Scientist: How does a small protein grip a surface where greasy methionine and aromatic side chains lie among arginines and exposed loop backbone? That is the problem on peptide methionine sulfoxide reductase MsrB.

The target sequence is: MSDDMKNKPEEYWKEKLTPEQYRVLREKGTEMAFTGKYVDNHDDGTYTCGACGHELFASGTKFDSGSGWPSFTDPLNQEHVELHDDTSFGARRTEVTCANCGAHLGHVFDDGPVDKGGQRYCINSVSLDFEPKKDA

The starting binder, of 89 residues, is: QLTEEERKELREMARNGEYEEFKRAFKELILEEFADEEEDGFSVAAFEDADEFDEDYWNYAPPKLQARIRRFYIRFVRRFLRRRRARRQ

Co-folded model of the target and the binder:
């Protein structure tokens, strides 16, 4: 696959991304709850990586979790994300990153809708771009 | 819980730099209110060490504590926004 994007120097990302995008996508920051532009987005389409454009989530898996961040039951394709164990705060978390460029997206939790597989991908709006469907 | 107008106002704060005051004020109050809360490895006190407020930590909290923190956040947001709106007069 493409190691090209994962090998870009941080100067490339600082020039490409806004300061807020860089803080979240590269420095693993988190946007404040309810501030993201996609928290309430219900349009049909595809969510892509805000850093590299890789397709990550489909609107059909998005649900209203009440958490303050966009929430998805599944990625569009499991191979398009990578999961990493993170025990930085004394408790186990599972970080979700873009498989193409390594950008930080958020975390996945086991408290999602049981009838949809029980997973909740809690993703920063700043980490995403949105491509609406044209046939609507 | 938060209205569309309240959410838009939060986004405006984030964009124009008022967000730092909001983050510091909330961080102080949540640490005070939940100072002794530690459950299943989650600790609100870990927020004290961060340069940035990291709300991902809430998503890691046990469900009952998480619900309490979210209600606290919404109440804080509404109070903060009322004061902000008054200042804009």
């Amino acid at each position: 696959m493409s190691d090209d994007m994962k090998n870009k120097p941080e100067e490339y990302w600082k020039e490409k991304l806004t300061p807020e995008q860089y803080r979240v996508l590269r420095e693993k920051g988190t946007e404040m709850a309810f501030t993201g532009k996609y928290v309430d987005n219900h349009d049909d389409g595809t969510y892509t990586c805000g850093a590299c454009g890789h397709e990550l989530f489909a609107s059909g898996t998005k649900f209203d979790s009440g958490s303050g961040w966009p929430s998805f039951t599944d990625p569009l394709n499991q191979e398009h994300v990578e999961l990493h164990d993170d025990t930085s705060f004394g408790a186990r978390r599972t970080e979700v990153t873009c498989a193409n460029c390594g950008a930080h997206l958020g975390h996945v939790f086991d408290d999602g809708p049981v009838d949809k597989g029980g997973q909740r991908y809690c993703i920063n709006s700043v980490s995403l771009d949105f491509e609406p469907k044209k046939d609507a | 819980q938060l209205t569309e107008e309240e959410r838009k106002e939060l986004r405006e704060m984030a964009r124009n730099g008022e967000y730092e005051e909001f983050k510091r004020a909330f961080k102080e109050l949540i640490l005070e209110e939940f100072a002794d809360e530690e459950e299943d490895g989650f600790s609100v006190a870990a927020f004290e060490d961060a340069d940035e407020f990291d709300e991902d930590y809430w998503n890691y909290a046990p469900p009952k504590l998480q619900a309490r923190i979210r209600r606290f956040y919404i109440r804080f947001v509404r109070r903060f926004l009322r004061r902000r709106r008054a200042r804009r007069q």

Colleague: It has to cover nonpolar surface without stranding polar groups. All structures and binding effects here come from computation, not measurement. Each mutant of the binder is compared with the parent sequence, the best design so far.

Scientist: What do Met13 to Val and Asp56 to Tyr do?

Colleague: They give a predicted gain and enter the parent sequence. Position 13, in helix 1, has no steady target contact either way. In helix 4, Asp56 hydrogen bonds to target His107, whereas tyrosine only grazes target Thr30 and Arg93. Binder Trp58 gains a hydrogen bond to the backbone of target Ser67, so the benefit may be indirect.

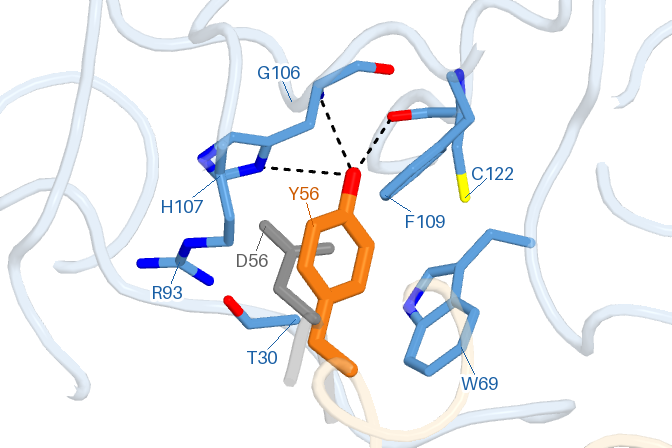
Asp56 to Tyr, with the old side chain gray, the new one orange, and target residues including Thr30, Arg93 and His107 blue. Dashes in these pictures mark polar contacts in a single prediction; a bond that most other predictions lack is treated as absent in the text.

Scientist: And Arg7 to Lys with Leu10 to Phe, both in helix 1?

Colleague: Predicted binding is reduced. Arg7 forms a salt bridge with target Asp40, and Leu10 rests against target Met32 and Thr35. The mutant has no reliable placement, so crowding by the larger ring is only a guess.

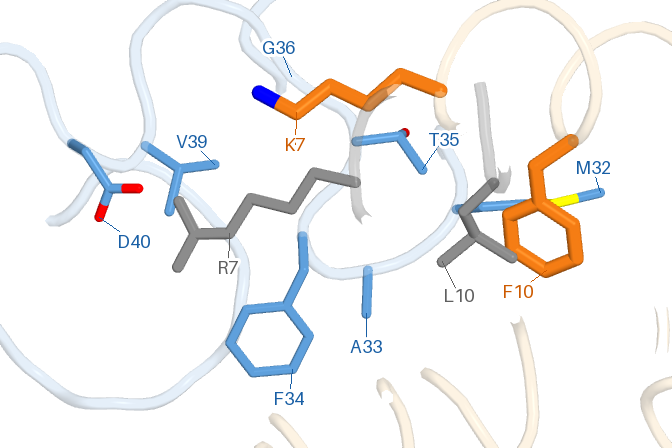
Leu10 to Phe and Arg7 to Lys, near target Met32, Thr35 and Asp40.

Scientist: What about Ala46 to Glu and Trp58 to Lys?

Colleague: That is a large predicted loss, with no trustworthy pose. Ala46, in helix 3, has no steady contact, but Trp58 lies against target Ala33 and Trp69 besides making its hydrogen bond. A flexible, charged lysine probably cannot replace that broad ring, though the glutamate may also contribute.

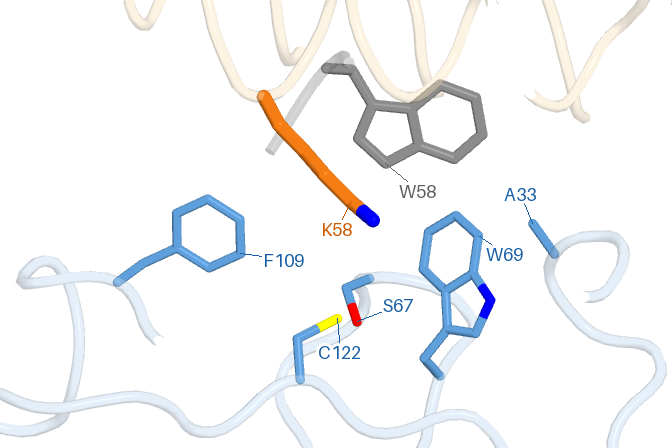
Trp58 to Lys, near target Ala33, Ser67 and Trp69.

Scientist: How does Asp54 to Tyr with Tyr60 to Gln fare?

Colleague: This mutant is expected to be a weaker binder. The loop residue Asp54 touches target Thr30, while Tyr60 in helix 4 meets target Arg92, Arg93 and Phe109. Aromatic rings suit both arginine and phenylalanine neighbours, so glutamine may offer too little surface, but the new contacts are uncertain.

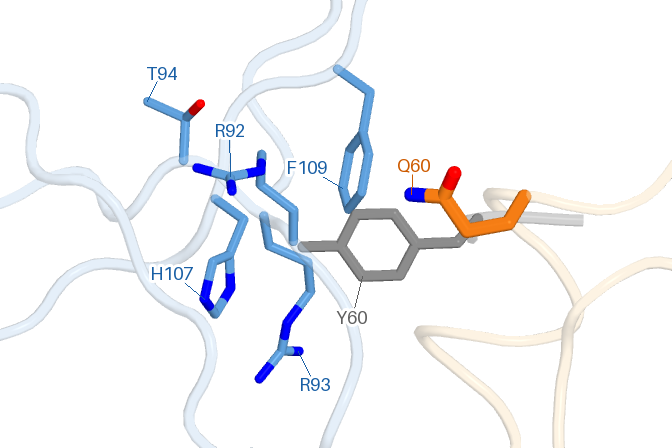
Tyr60 to Gln, beside target Arg92, Arg93 and Phe109.

Scientist: Suppose we combine Ala50 to Phe, Trp58 to Met and Asn59 to Tyr?

Colleague: The combination is computed to be unfavorable, and its pose is unresolved. Ala50, in a loop, has no steady partner. Methionine keeps position 58 nonpolar but lacks tryptophan's hydrogen bond donor. Asn59 touches target Phe109 and hydrogen bonds to target Arg120, an arrangement tyrosine may be too long to reproduce.

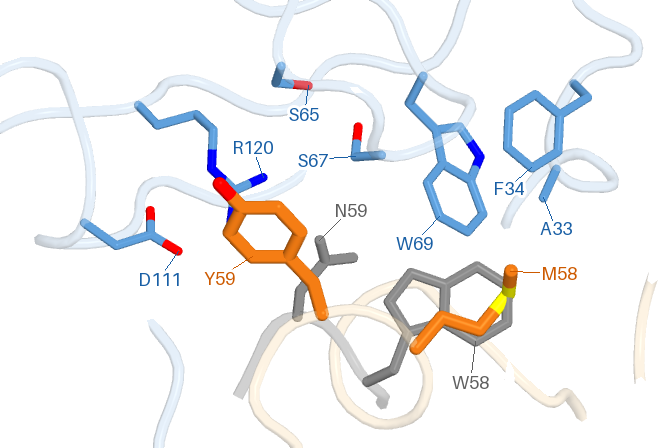
Asn59 to Tyr and Trp58 to Met, near target Ser67, Trp69 and Arg120.

Scientist: What happens with Tyr19 to Asp and Phe47 to Tyr?

Colleague: By the model, the mutant is less likely to bind. Tyr19, in helix 2, covers target Met32 and hydrogen bonds to its backbone, whereas the short aspartate scarcely reaches it. In helix 3, position 47 loses its hold on target Phe89, and binder Trp58 loses its hydrogen bond too. Either mutation could be responsible.

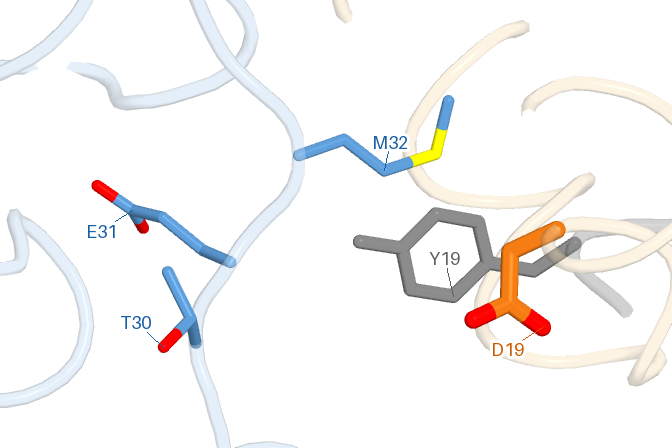
Tyr19 to Asp, beside target Thr30, Glu31 and Met32.

Scientist: And Arg11 to Leu, Arg70 to Leu and Tyr73 to Met?

Colleague: Predicted binding is sharply reduced, leaving no dependable pose. Arg11, in helix 1, leans on target Thr35. In helix 5, Arg70 skims target Gly66 and Ser67, while Tyr73 contacts target Ala33 and Phe34 and hydrogen bonds to that alanine's backbone. None of the new side chains can donate a hydrogen bond, which may matter along these loops.

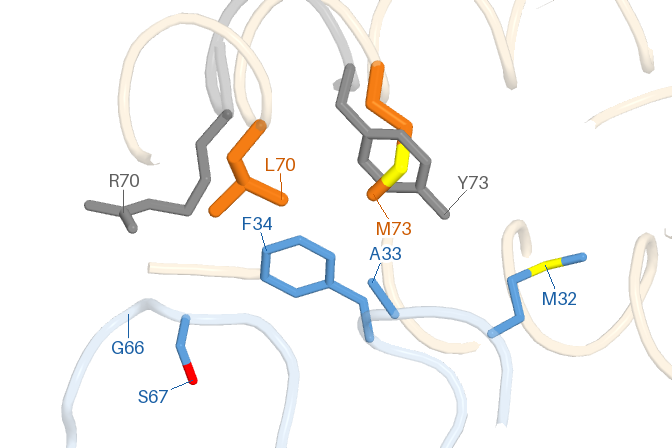
Tyr73 to Met and Arg70 to Leu, overlaid on the parent's pose near target Ala33, Phe34, Gly66 and Ser67.

Scientist: What of Leu10 to Ile with Tyr56 to Asp?

Colleague: It is a predicted loss. Isoleucine branches closer to the backbone, possibly changing the fit against target Met32 and Thr35. Aspartate reverses an earlier mutation, so the result is consistent with tyrosine helping despite its light contacts. Paired mutations and an uncertain pose leave that unproven.

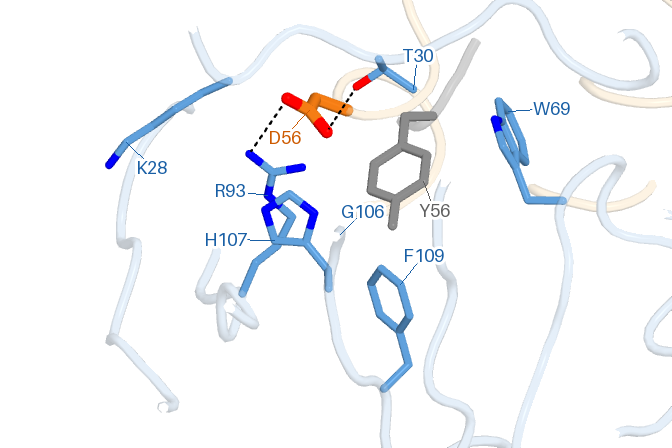
Tyr56 to Asp, near target Thr30, Arg93 and His107.

Scientist: How about Arg7 to Tyr, Tyr60 to Glu and Tyr73 to Gln?

Colleague: This is expected to be a much weaker binder. It gives up the arginine that pairs with target Asp40, along with two interface rings. Glutamate might seem suited to target Arg92 and Arg93, but no convincing pose emerges to support that pairing.

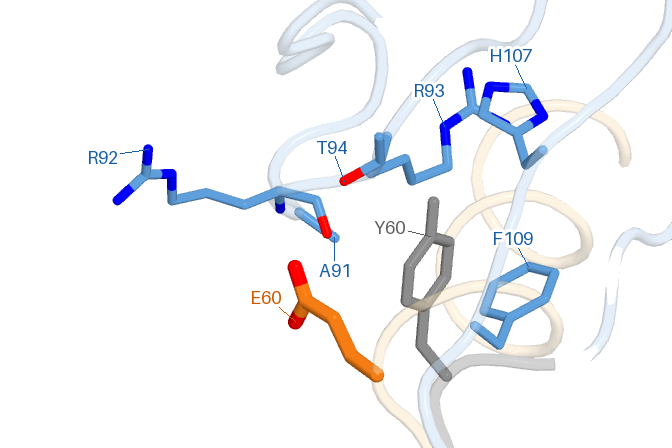
Tyr60 to Glu, overlaid on the parent's pose near target Arg92, Arg93 and Phe109.

Scientist: What comes of Ala14 to Ile, Tyr56 to Arg and Tyr73 to Phe?

Colleague: Together they are computed to be unfavorable. Ala14, in helix 1, only brushes target Met32. Arginine would put positive charge near target Arg93, and phenylalanine lacks the hydroxyl for bonding to target Ala33. Both explanations are tentative, because the mutant cannot be placed reliably.

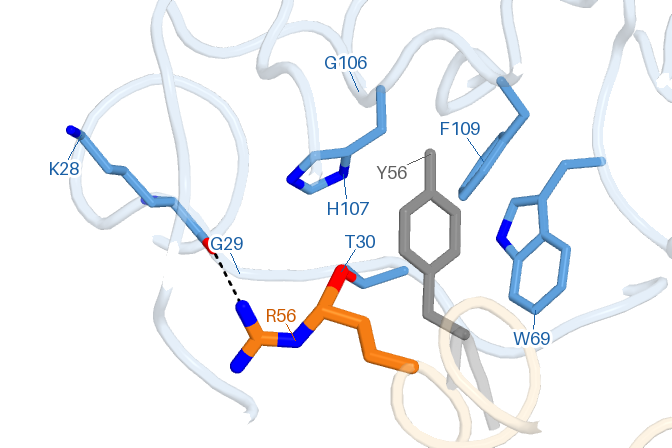
Tyr56 to Arg, near target Lys28, Thr30 and His107.

Scientist: And Leu2 to Glu with Leu10 to Tyr?

Colleague: The model makes binding far less likely, with no settled pose. Leu2, in the opening loop, lies against target Phe34, an unpromising neighbour for a carboxylate. Tyrosine may crowd target Met32 and Thr35, as phenylalanine might, though neither ring is tested alone.

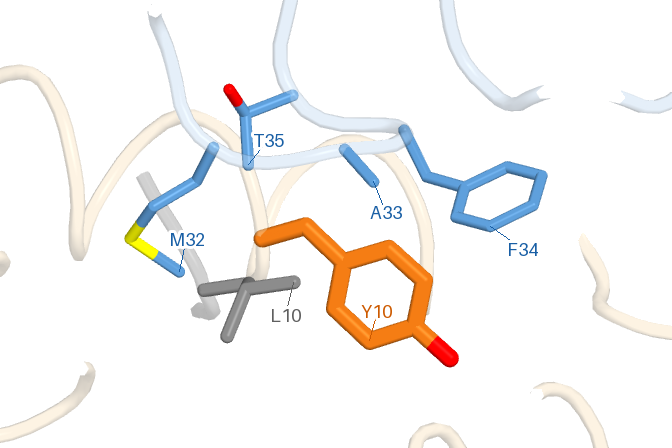
Leu10 to Tyr, beside target Met32, Ala33, Phe34 and Thr35.

Scientist: What do Phe47 to Asp and Asn59 to Tyr give?

Colleague: They give a predicted loss. Aspartate removes the ring that meets target Phe89, and tyrosine replaces the amide bonded to target Arg120. Either could hurt, and the mutant's contacts are too uncertain to tell.

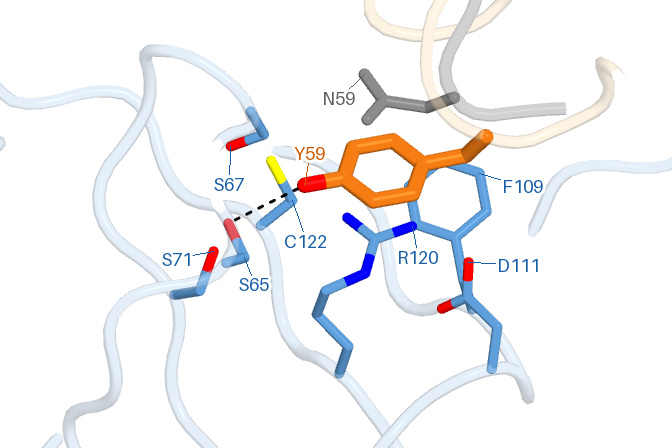
Asn59 to Tyr, near target Phe109, Asp111 and Arg120.

Scientist: What about Arg7 to Lys, Ala50 to Asp and Glu55 to Leu?

Colleague: Predicted binding is greatly improved, and all three join the parent sequence. Lys7 rests on target Thr35 in place of the salt bridge, and Asp50 grazes target Ser88 and Phe89. In helix 4, Glu55 touches target Trp69, while leucine reaches target Met32 as well, plausibly suiting that greasy patch better than a charge does.

The binder also shifts: its Val13 meets target Met32, Tyr19 meets target Arg23, and Arg70 meets target Phe34, which its Leu2 leaves. No single mutation can take the credit.

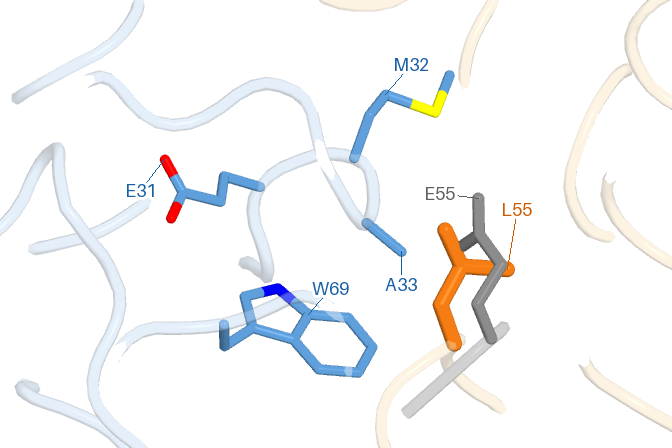
Glu55 to Leu, near target Met32, Ala33 and Trp69.

Scientist: How does Lys7 to Arg with Trp58 to Glu compare?

Colleague: It is computed to be strongly unfavorable. Arg7 recovers the salt bridge and touches target Phe34, but Glu58 keeps only target Trp69, losing target Ala33 and Ser67. The pose shifts, restoring the binder's Leu2 contact while separating its Tyr19, Asp54 and Leu55 from target Arg23, Thr30 and Met32, respectively. Losing tryptophan is a likely cause, since every mutant replacing it fares worse.

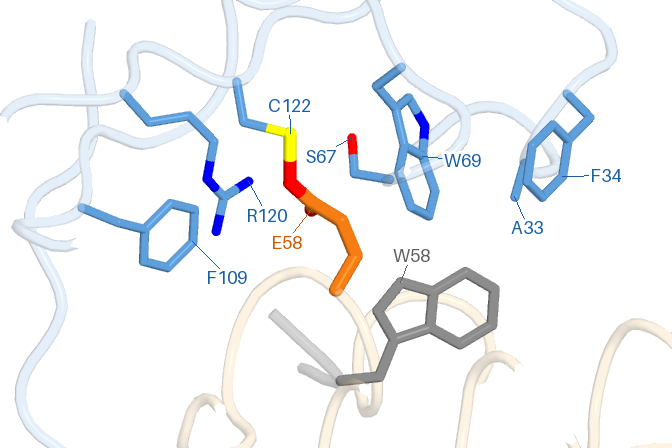
Trp58 to Glu, near target Ala33, Ser67 and Trp69.

Scientist: And Asp50 to Ser with Leu55 to Phe?

Colleague: That brings a large predicted loss. Ser50 settles against target Phe89, while Phe55 abandons target Met32 and Trp69 for target Arg93, His107 and Phe109, perhaps because it cannot fit where leucine does. Binder Tyr19 loses target Arg23 and a hydrogen bond to the backbone of target Thr30. Binder Lys7 trades target Thr35 for a salt bridge with target Asp40, but binder Glu4 also approaches that negative charge.

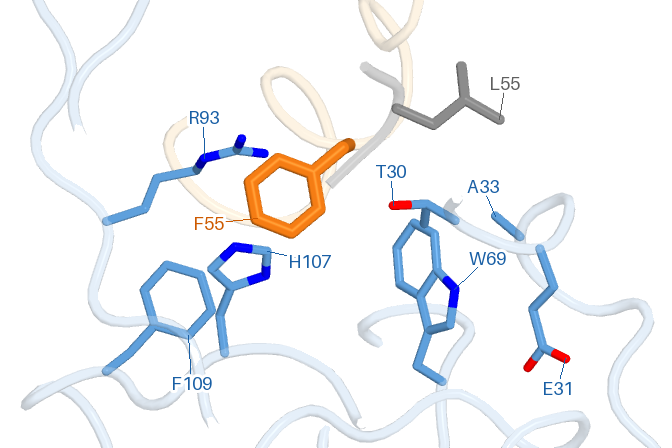
Leu55 to Phe, among target Trp69, Arg93, His107 and Phe109.

Scientist: What happens with Ile30 to Leu and the binder's own Asp40 to Glu?

Colleague: The mutant is expected to be a stronger binder, and both mutations are kept. Neither position 30, in helix 2, nor position 40, in a loop, steadily touches the target before or after. Binder Tyr56 loses packing against target Arg93, so the contacts do not explain the gain.

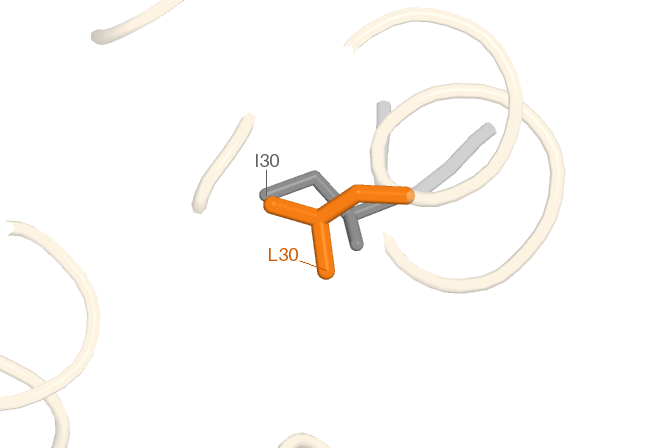
Ile30 to Leu, with no target residue close enough to be drawn.

Scientist: Which design is best overall?

Colleague: That one, with a confidently modelled interface and a large predicted gain over the start. It carries Lys7, Val13, Leu30, Glu40, Asp50, Leu55 and Tyr56.

Its sequence is: QLTEEEKKELREVARNGEYEEFKRAFKELLLEEFADEEEEGFSVAAFEDDDEFDLYYWNYAPPKLQARIRRFYIRFVRRFLRRRRARRQ

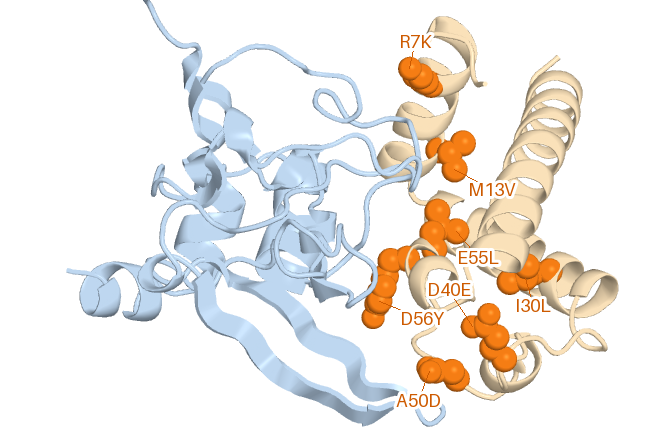
The final complex, with the target pale blue, the binder pale orange, and side chains that differ from the start as orange spheres.

Scientist: So what does this target want from a binder?

Colleague: The predictions favor nonpolar cover for target Met32, supplied by binder Leu10, Val13, Tyr19, Phe22 and Leu55. Helix 4 carries much of the interface. Its Trp58 spans target Ala33, Phe34 and Trp69 while bonding to backbone, and the small amide of Asn59 bonds to target Arg120. Its Tyr56, Tyr57 and Tyr60 bring rings and hydroxyls around target Arg93. Elsewhere, binder Ala46 and Phe47 cover target Phe89, and the long side chains of binder Lys7, Arg11 and Arg70 lie along target loops.

They disfavor replacing Trp58, putting rings at binder positions 10, 55 or 59, and exchanging interface aromatics for charged or small polar residues. Since the mutations all come in groups, each of these preferences remains an inference.